The target is an SCP2 domain-containing protein from an unclassified Nitrospirota bacterium: MTVIELGIGTEENGLANIFFELIRQNIERIPEKINDLQRLNATVGFFANDIDVSALLRFQNGQLIIDGKISEEPEIKIIADSETILNLSRIRIIAGLPYYFDETGRDIINRLFAGRLKIKGLFAHPIKLTRLTRIMSVM

The starting binder is a nanobody of 117 residues: QVQLVESGGGLVQAGDSLRLSCAASGRPDSNYRMGWFRQAPGKERERVASINPIYGSTDYADSVKGRFTISRDNAKRTLYLQMNTLKPEDTAVYYCAASPLNGVHYWGQGTQVTVSS

Backbone model:
Amino acid sequence: MTVIELGIGTEENGLANIFFELIRQNIERIPEKINDLQRLNATVGFFANDIDVSALLRFQNGQLIIDGKISEEPEIKIIADSETILNLSRIRIIAGLPYYFDETGRDIINRLFAGRLKIKGLFAHPIKLTRLTRIMSVM
Amino acid sequence: QVQLVESGGGLVQAGDSLRLSCAASGRPDSNYRMGWFRQAPGKERERVASINPIYGSTDYADSVKGRFTISRDNAKRTLYLQMNTLKPEDTAVYYCAASPLNGVHYWGQGTQVTVSS
């Protein structure tokens, strides 16, 4: 049974393909992450504004479909340059929560305050964002 | 533009090892996913291995897991595929690929690997 699938518009979308490989590898390496995937029901849009590419992650009922185009309005939008977006996967998870006091975490916070990283839906969906971060973190 | 040139293919016997190299020119290193694909006669091209740009972490097709290792040397702009315990079903043309985040794949010309019983 396939838990993670590439959806529409992915043939020429490297961001979508990287997310597909990243998340599949994370779950293979740390099988407990499947629990967060099973409990997350959300749509998340990633928008790499320096290269004008986007990906939509559709989490539903223990499955993830990754589209290479924005096929619906996402409840959570993450907007940054491509380097920042890829670097989000380096946020450490400590006690189930993102850790912001190491070099990576401080850089992410600095970019958020500078407006170089925008997370729309952050305050409306803190549990969903935490689960997303745990799924995507390679740390 | 990115250009990719494969080398290291050849005729070997089952159980042998080969190391493929892919020399990259242009700027394939920052946000580019790198990988190896193969195409056997009468079959569609399939992914063999890839390295994503985040940690250099790797992914493999099930048919080669444990036998093949992808790696790269960023200073030399070279991608490698170490192929151990080769089987006749590994016979194919092997292609190096570079995939930008926002565009189409760049492909090398391919290098033939033939594994005899």

Numbering is sequential along each chain, with no antibody scheme applied. The site on the target is mainly helical. Hydrophobic I18, L22 and L86 lie among polar and charged residues such as E21, Q25 and R90, while loop residues E12 and I51 and strand residue V53 border the helices. The nanobody approaches with all three CDRs.

Every structure and effect described here comes from computer prediction, not measurement. Each step changes the best design so far, called the parent, and is compared with it.

We begin with S50->T in CDR2, where the serine hydrogen-bonds to target E21. In the model, this variant looks like neither a better nor a worse binder than the parent. Threonine keeps the hydrogen bond and also packs against E21. The shared hydroxyl probably explains the tolerance, and the extra methyl adds little. We keep serine.

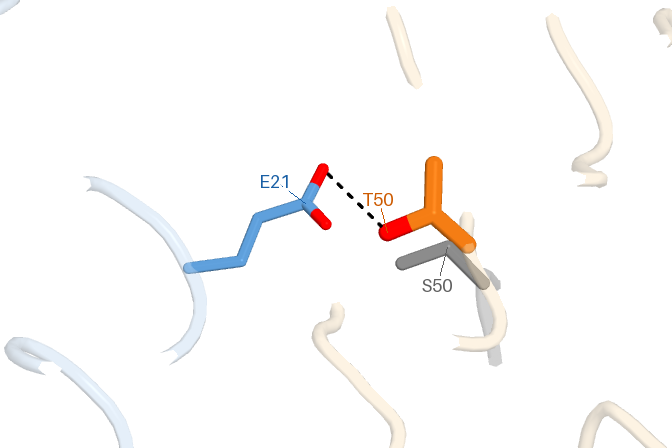
S50->T beside target E21, with the old side chain in gray, the new one in orange and target residues in blue. In every panel, a dashed line is a polar contact in that particular model; a bond that most other predictions lack is treated as absent in the text.

Step 2 combines R33->Y in CDR1 with N102->Y in CDR3. The arginine forms a salt bridge with target E21 and packs on it and I18, while the asparagine lies against target I51 and V53. The pair is predicted to impair binding and is dropped. The variant cannot be placed reliably on the target. Losing the charge pair is a plausible cause, but so is crowding at 102.

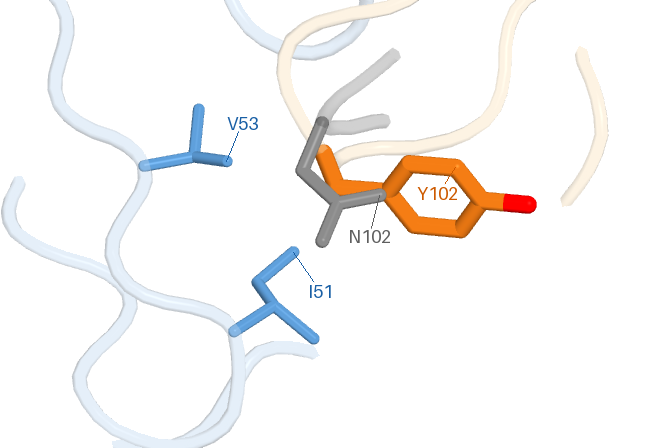
N102->Y with target I51 and V53.

Step 3 makes I54->T in CDR2 and G103->R in CDR3. The isoleucine packs on target L22, L86 and S89, and the glycine only grazes target E12. This variant is predicted to lower affinity, and its pose is uncertain. Threonine brings a hydroxyl to a largely hydrophobic patch, and arginine adds bulk where there was no side chain. Either could be responsible, and neither is kept.

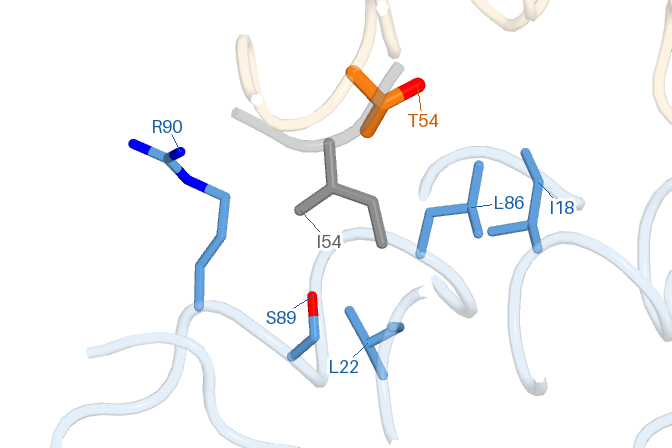
I54->T with target I18, L22, L86, S89 and R90.

Step 4 pairs I54->L, at the same patch, with V104->A in CDR3, where valine rests on target E12. By the prediction, the pair appears neutral. Leucine still packs on target L22 and L86, though not S89, and alanine still reaches E12. Both changes preserve nonpolar character, which may be enough here. The parent stays.

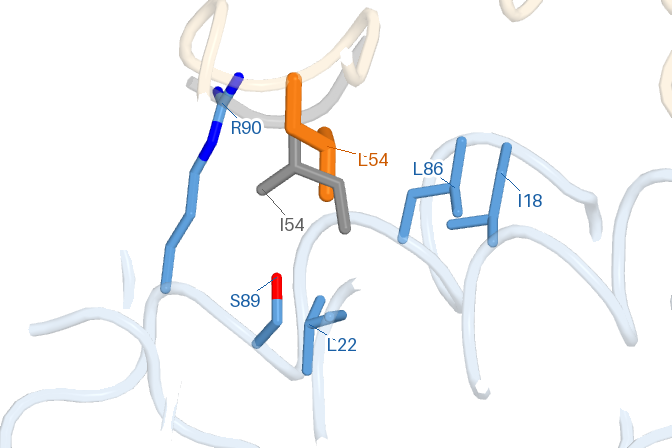
I54->L with target I18, L22, L86, S89 and R90.

Step 5 brings D59->S in CDR2 and G103->W. The aspartate makes a salt bridge with target R24, and the glycine sits just within reach of target E12. The modelled variant looks like a worse binder than the parent and has no dependable pose. Serine gives up the charge pair, and tryptophan may be too large for this part of the loop. Both are discarded.

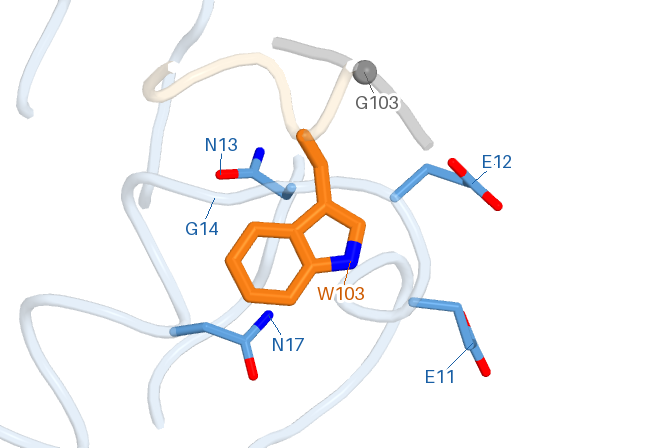
G103->W with target E11, E12, N13, G14 and N17.

Step 6 tries R33->P and N102->I, replacing the partner of target E21 and the residue against target I51 and V53. Binding is expected to suffer, and the model settles on no clear arrangement. Isoleucine might seem suited to those hydrophobic neighbors, but proline removes a salt bridge and restricts the backbone, so we cannot judge the isoleucine separately. The parent is unchanged.

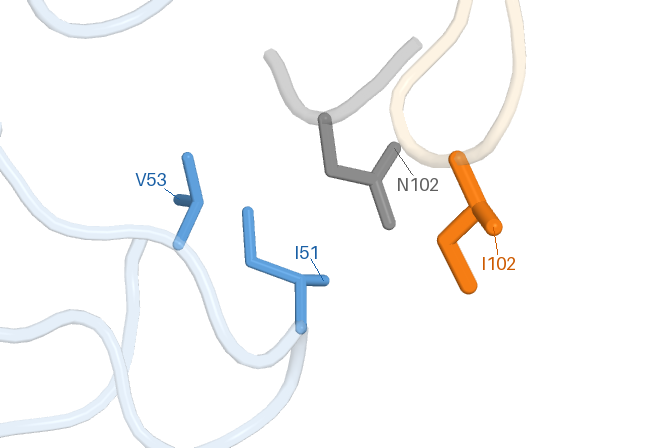
N102->I laid onto the parent's pose, with target I51 and V53.

Step 7 makes L101->R and V104->I, both in CDR3. The leucine packs on target G14, I18 and I51, and its backbone hydrogen-bonds to that of G14. The valine touches target E12. The calculation classes this variant as affinity-lowering and gives no trustworthy pose. A charge among nonpolar neighbors is the likelier problem, although the conservative change at 104 is not tested alone. Neither is retained.

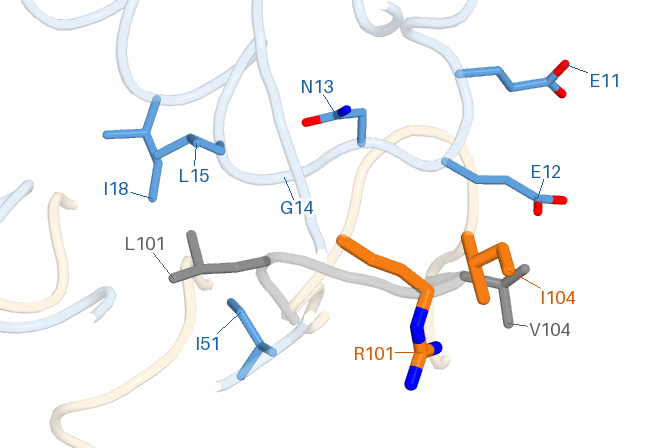
L101->R and V104->I laid onto the parent's pose, with target E11, E12, N13, G14, L15, I18 and I51.

Step 8 is a single change, G103->P, at the glycine that brushes target E12. It appears to compromise binding in the model, leaving the pose unresolved, and is dropped. Glycine can adopt backbone angles that other residues find costly, and it takes up almost no room. A need for either property would also fit the arginine and tryptophan variants.

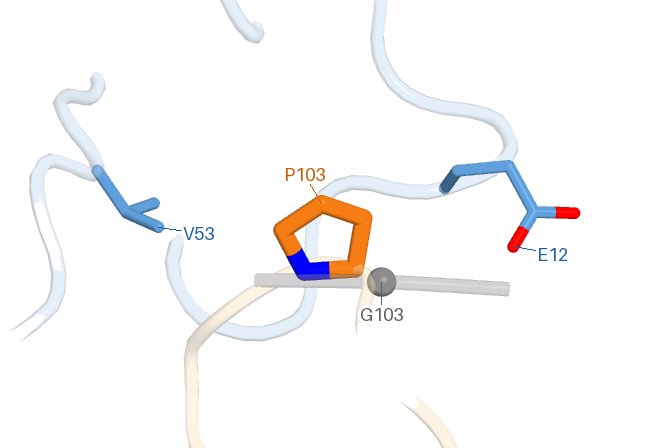
G103->P with target E12 and V53.

Step 9 combines D59->N with L101->P. The aspartate pairs with target R24, and the leucine supplies both packing and a backbone hydrogen bond at target G14. This looks like a weaker binder in the prediction, with no convincing placement. Asparagine keeps the shape of aspartate but loses its charge, while proline lacks a backbone NH and cannot pack as leucine does. Either may matter, and we keep the parent.

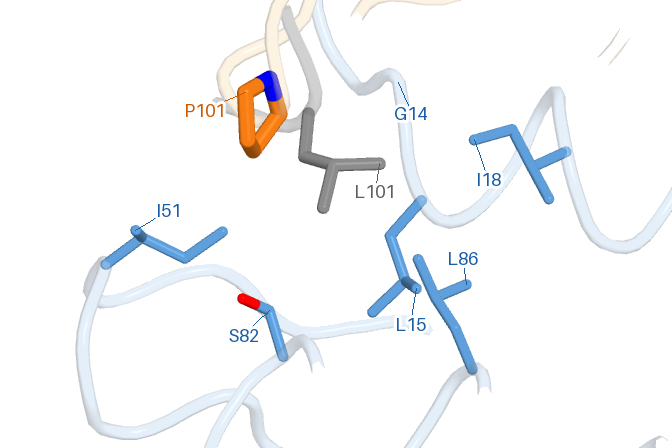
L101->P laid onto the parent's pose, with target G14, L15, I18, I51, S82 and L86.

Step 10 makes S30->I in CDR1 and I54->F. The serine has no steady contact with the target, and the isoleucine lies on target L22, L86 and S89. The pair is predicted to improve binding greatly and becomes the new parent. F54 packs on target I18 and L22, while I30 still makes no steady contact.

The pose also shifts. Binder P28 and D29 reach target I51, and binder Y32 meets target L86. Binder S50 loses its hydrogen bond to target E21, binder R33 stops packing on E21, and binder R47 moves away from the like charge of target R24. An aromatic ring on the hydrophobic helix face is an appealing explanation, but I30 could act indirectly through the shape of CDR1.

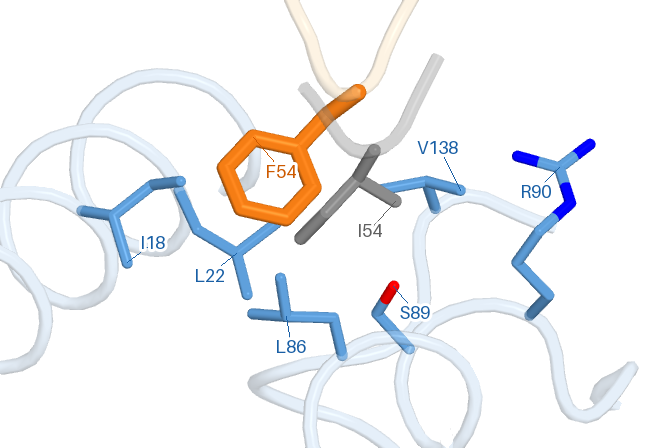
I54->F with target I18, L22, L86, S89, R90 and V138.

Step 11 tries F54->W and L101->N. The phenylalanine covers target I18 and L22. The leucine now packs on target G14, L15, I18 and I51, with backbone hydrogen bonds to G14 and L15. Computed affinity falls sharply, no reliable pose emerges, and both changes are dropped. Asparagine is close to leucine in size but polar, so it probably suits this spot poorly. The larger ring at 54 may contribute too.

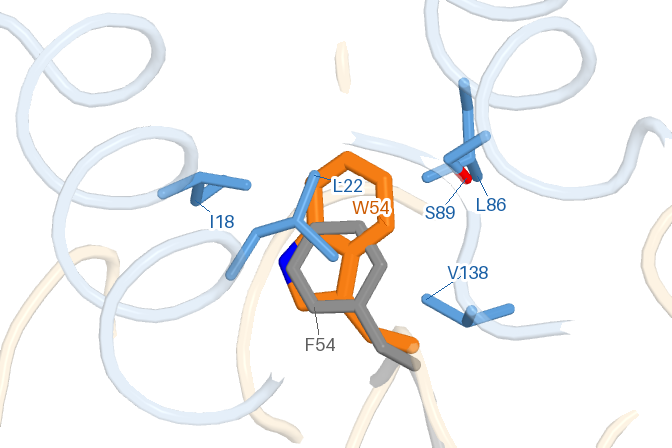
F54->W with target I18, L22, L86, S89 and V138.

Step 12 makes F54->L and Y55->L in CDR2. Next to the phenylalanine on target I18 and L22, the tyrosine packs on target Q25, R29 and V138 and hydrogen-bonds to N26. Predicted binding appears severely compromised. L54 touches target I18, L22 and L86, and L55 keeps Q25 and V138 but loses R29 and N26. Much of the packing survives, so the contacts do not readily explain so large a drop. The parent stays.

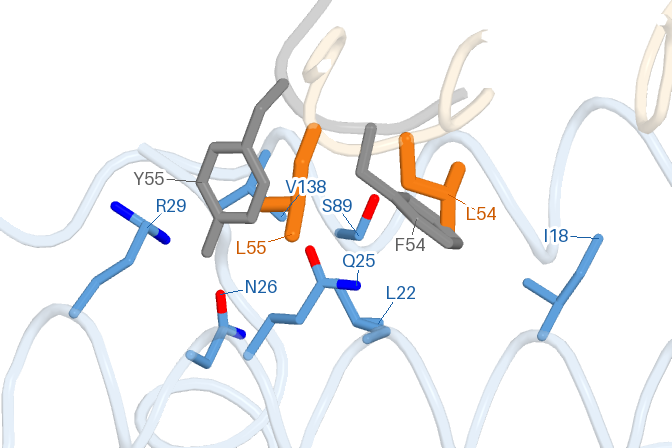
F54->L and Y55->L with target I18, L22, Q25, N26, R29, S89 and V138.

Step 13 pairs Y32->V in CDR1 with L101->T. The tyrosine packs on target L86, and the leucine sits among target G14, L15, I18 and I51. The variant looks like a much worse binder in the model and cannot be positioned with confidence. Both replacements are shorter and branch near the backbone, so they may fail to reach the same surfaces. We keep neither.

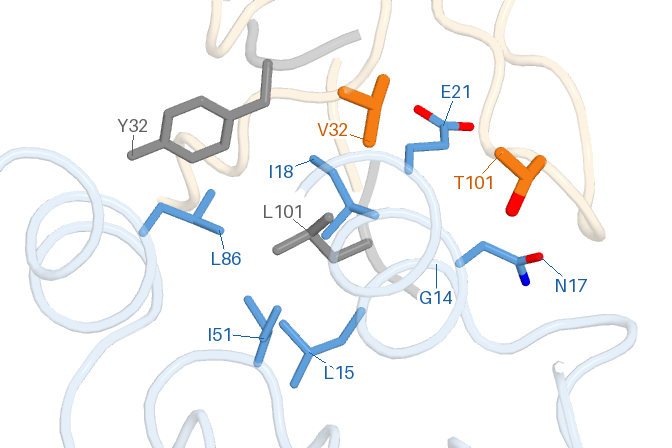
L101->T and Y32->V laid onto the parent's pose, with target G14, L15, N17, I18, E21, I51 and L86.

Step 14 makes N52->I in CDR2 and H105->K in CDR3. The asparagine hydrogen-bonds to target Q25, and the histidine has no steady target contact. The pair improves predicted binding and is carried forward. I52 packs on target I18, while K105 makes no steady contact either.

The pose shifts again: F54 leaves target I18 and gains E83 and N87, binder P28 and D29 leave target I51, and binder R47 returns near target R24. Trading an exposed hydrogen bond for hydrophobic packing may help, though the two changes are not separated.

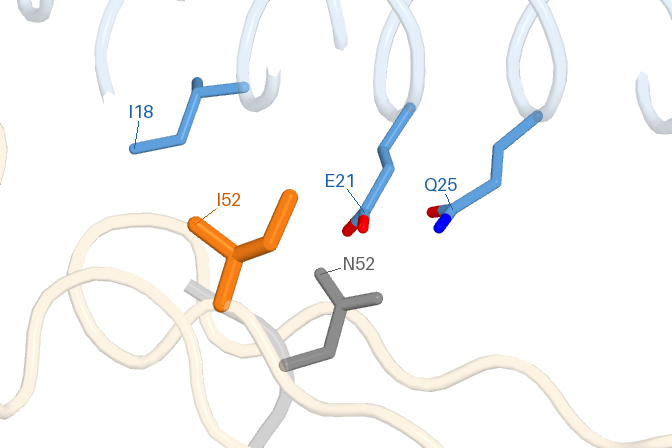
N52->I with target I18, E21 and Q25.

Step 15 combines F54->Q with D59->Y. In this parent, F54 packs on target E83, L86, N87 and R90, and its backbone hydrogen-bonds to R90. D59 forms a salt bridge with target R24, packs on Q25 and lies near the like charge of E28. The variant is predicted to lower affinity greatly and is discarded. Q54 keeps L86 and hydrogen-bonds to N87, Y59 merely skims Q25, and binder R33 regains packing on target E21. These contacts apparently cannot replace the ring's broad packing and the salt bridge.

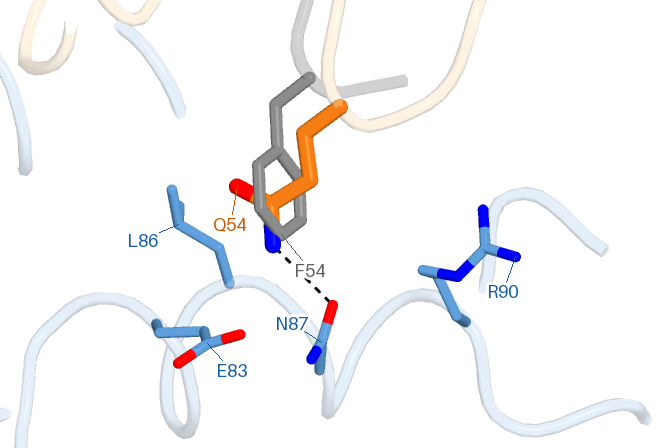
F54->Q with target E83, L86, N87 and R90.

Step 16 tries F54->W, on that same surface, with T58->I in CDR2, where threonine hardly touches target Q25. The pair appears to weaken binding in the calculation. Yet tryptophan keeps the phenylalanine's contacts and adds a hydrogen bond to target N87, I58 remains marginal, and binder N102 gains a hydrogen bond to the backbone of target I51. The contacts do not explain the loss, a reminder that added bonds need not mean a better design. The parent stands.

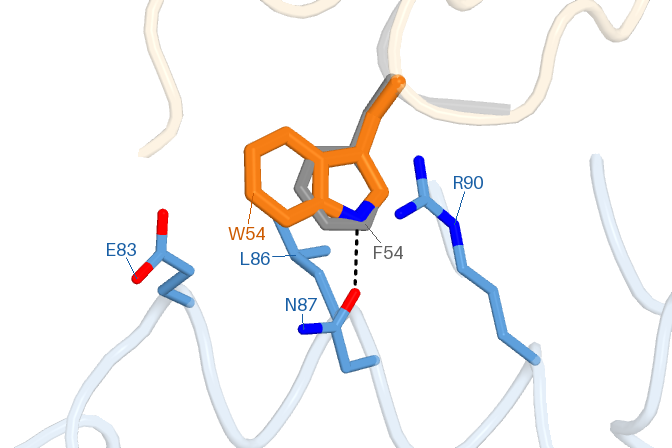
F54->W with target E83, L86, N87 and R90.

Step 17 makes F54->Y and L101->R. The phenylalanine lies against target E83, L86, N87 and R90. The leucine packs on target L15, I18 and I51, with backbone bonds to G14 and L15. The model makes this look like a far worse binder, with no credible pose. As in step 7, a charge at 101 is the natural suspect, but the added hydroxyl at 54 cannot be cleared. Both are dropped.

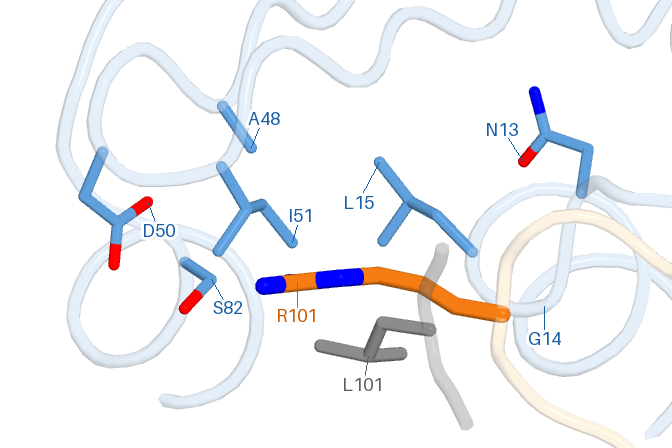
L101->R laid onto the parent's pose, with target N13, G14, L15, A48, D50, I51 and S82.

Step 18 makes Y55->L alone. The tyrosine now packs on target L22, L86, S89, R90 and V138 and hydrogen-bonds to the backbone of L86. The change is predicted to improve binding and is kept. L55 packs on target E21 and L22 as the pose shifts. Binder Y32 moves from target L86 onto G14, N17 and I18, F54 leaves target E83, and binder R47 draws away from target R24.

The smaller side chain may let the nanobody settle better against the helix. The same change was part of the large predicted loss in step 12, but there F54 was also replaced and the parent differed. A substitution has to be judged in context.

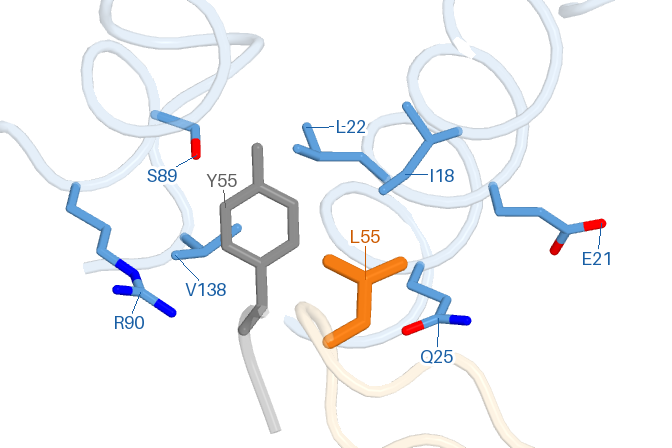
Y55->L with target I18, E21, L22, Q25, S89, R90 and V138.

This is the best design overall. It carries S30->I, N52->I, I54->F, Y55->L and H105->K, has a confidently modelled interface, and is predicted to bind far better than the start.

Its sequence is: QVQLVESGGGLVQAGDSLRLSCAASGRPDINYRMGWFRQAPGKERERVASIIPFLGSTDYADSVKGRFTISRDNAKRTLYLQMNTLKPEDTAVYYCAASPLNGVKYWGQGTQVTVSS

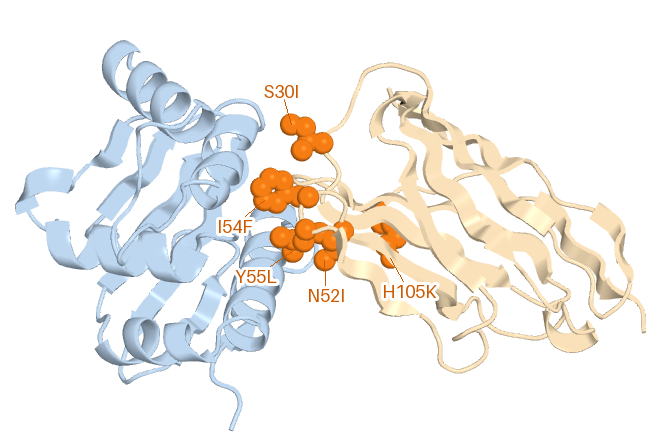
The whole final complex, with the target in pale blue, the binder in pale orange and the side chains that differ from the start as orange spheres.

What, then, does this target want? The predictions favor hydrophobic cover for its helices. In CDR2, that means isoleucine at 52 against target I18 and E21, phenylalanine at 54 against I18, L86 and R90, and, in this setting, leucine at 55 against E21 and L22. Binder Y32 extends the cover to target G14 and N17. Polar partners complete the fit: binder R33 forms a salt bridge with target E21, and binder S57 hydrogen-bonds to target Q25.

In CDR3, the predictions favor keeping the starting residues from 101 to 104. L101 packs on target G14 and I51 and makes backbone hydrogen bonds to G14 and L15. N102 lies on target I51 and V53 and bonds to the backbone of I51. G103 makes a backbone bond to target E12, on which V104 rests. I30 and K105 have no steady contacts, and their value is unresolved.

The predictions argue against charged or polar residues or proline at 101, against replacing F54 once it is in place, and against giving up R33, D59 or G103. Of these warnings, only proline at 103 is tested alone. The others rest on paired changes and deserve correspondingly more caution.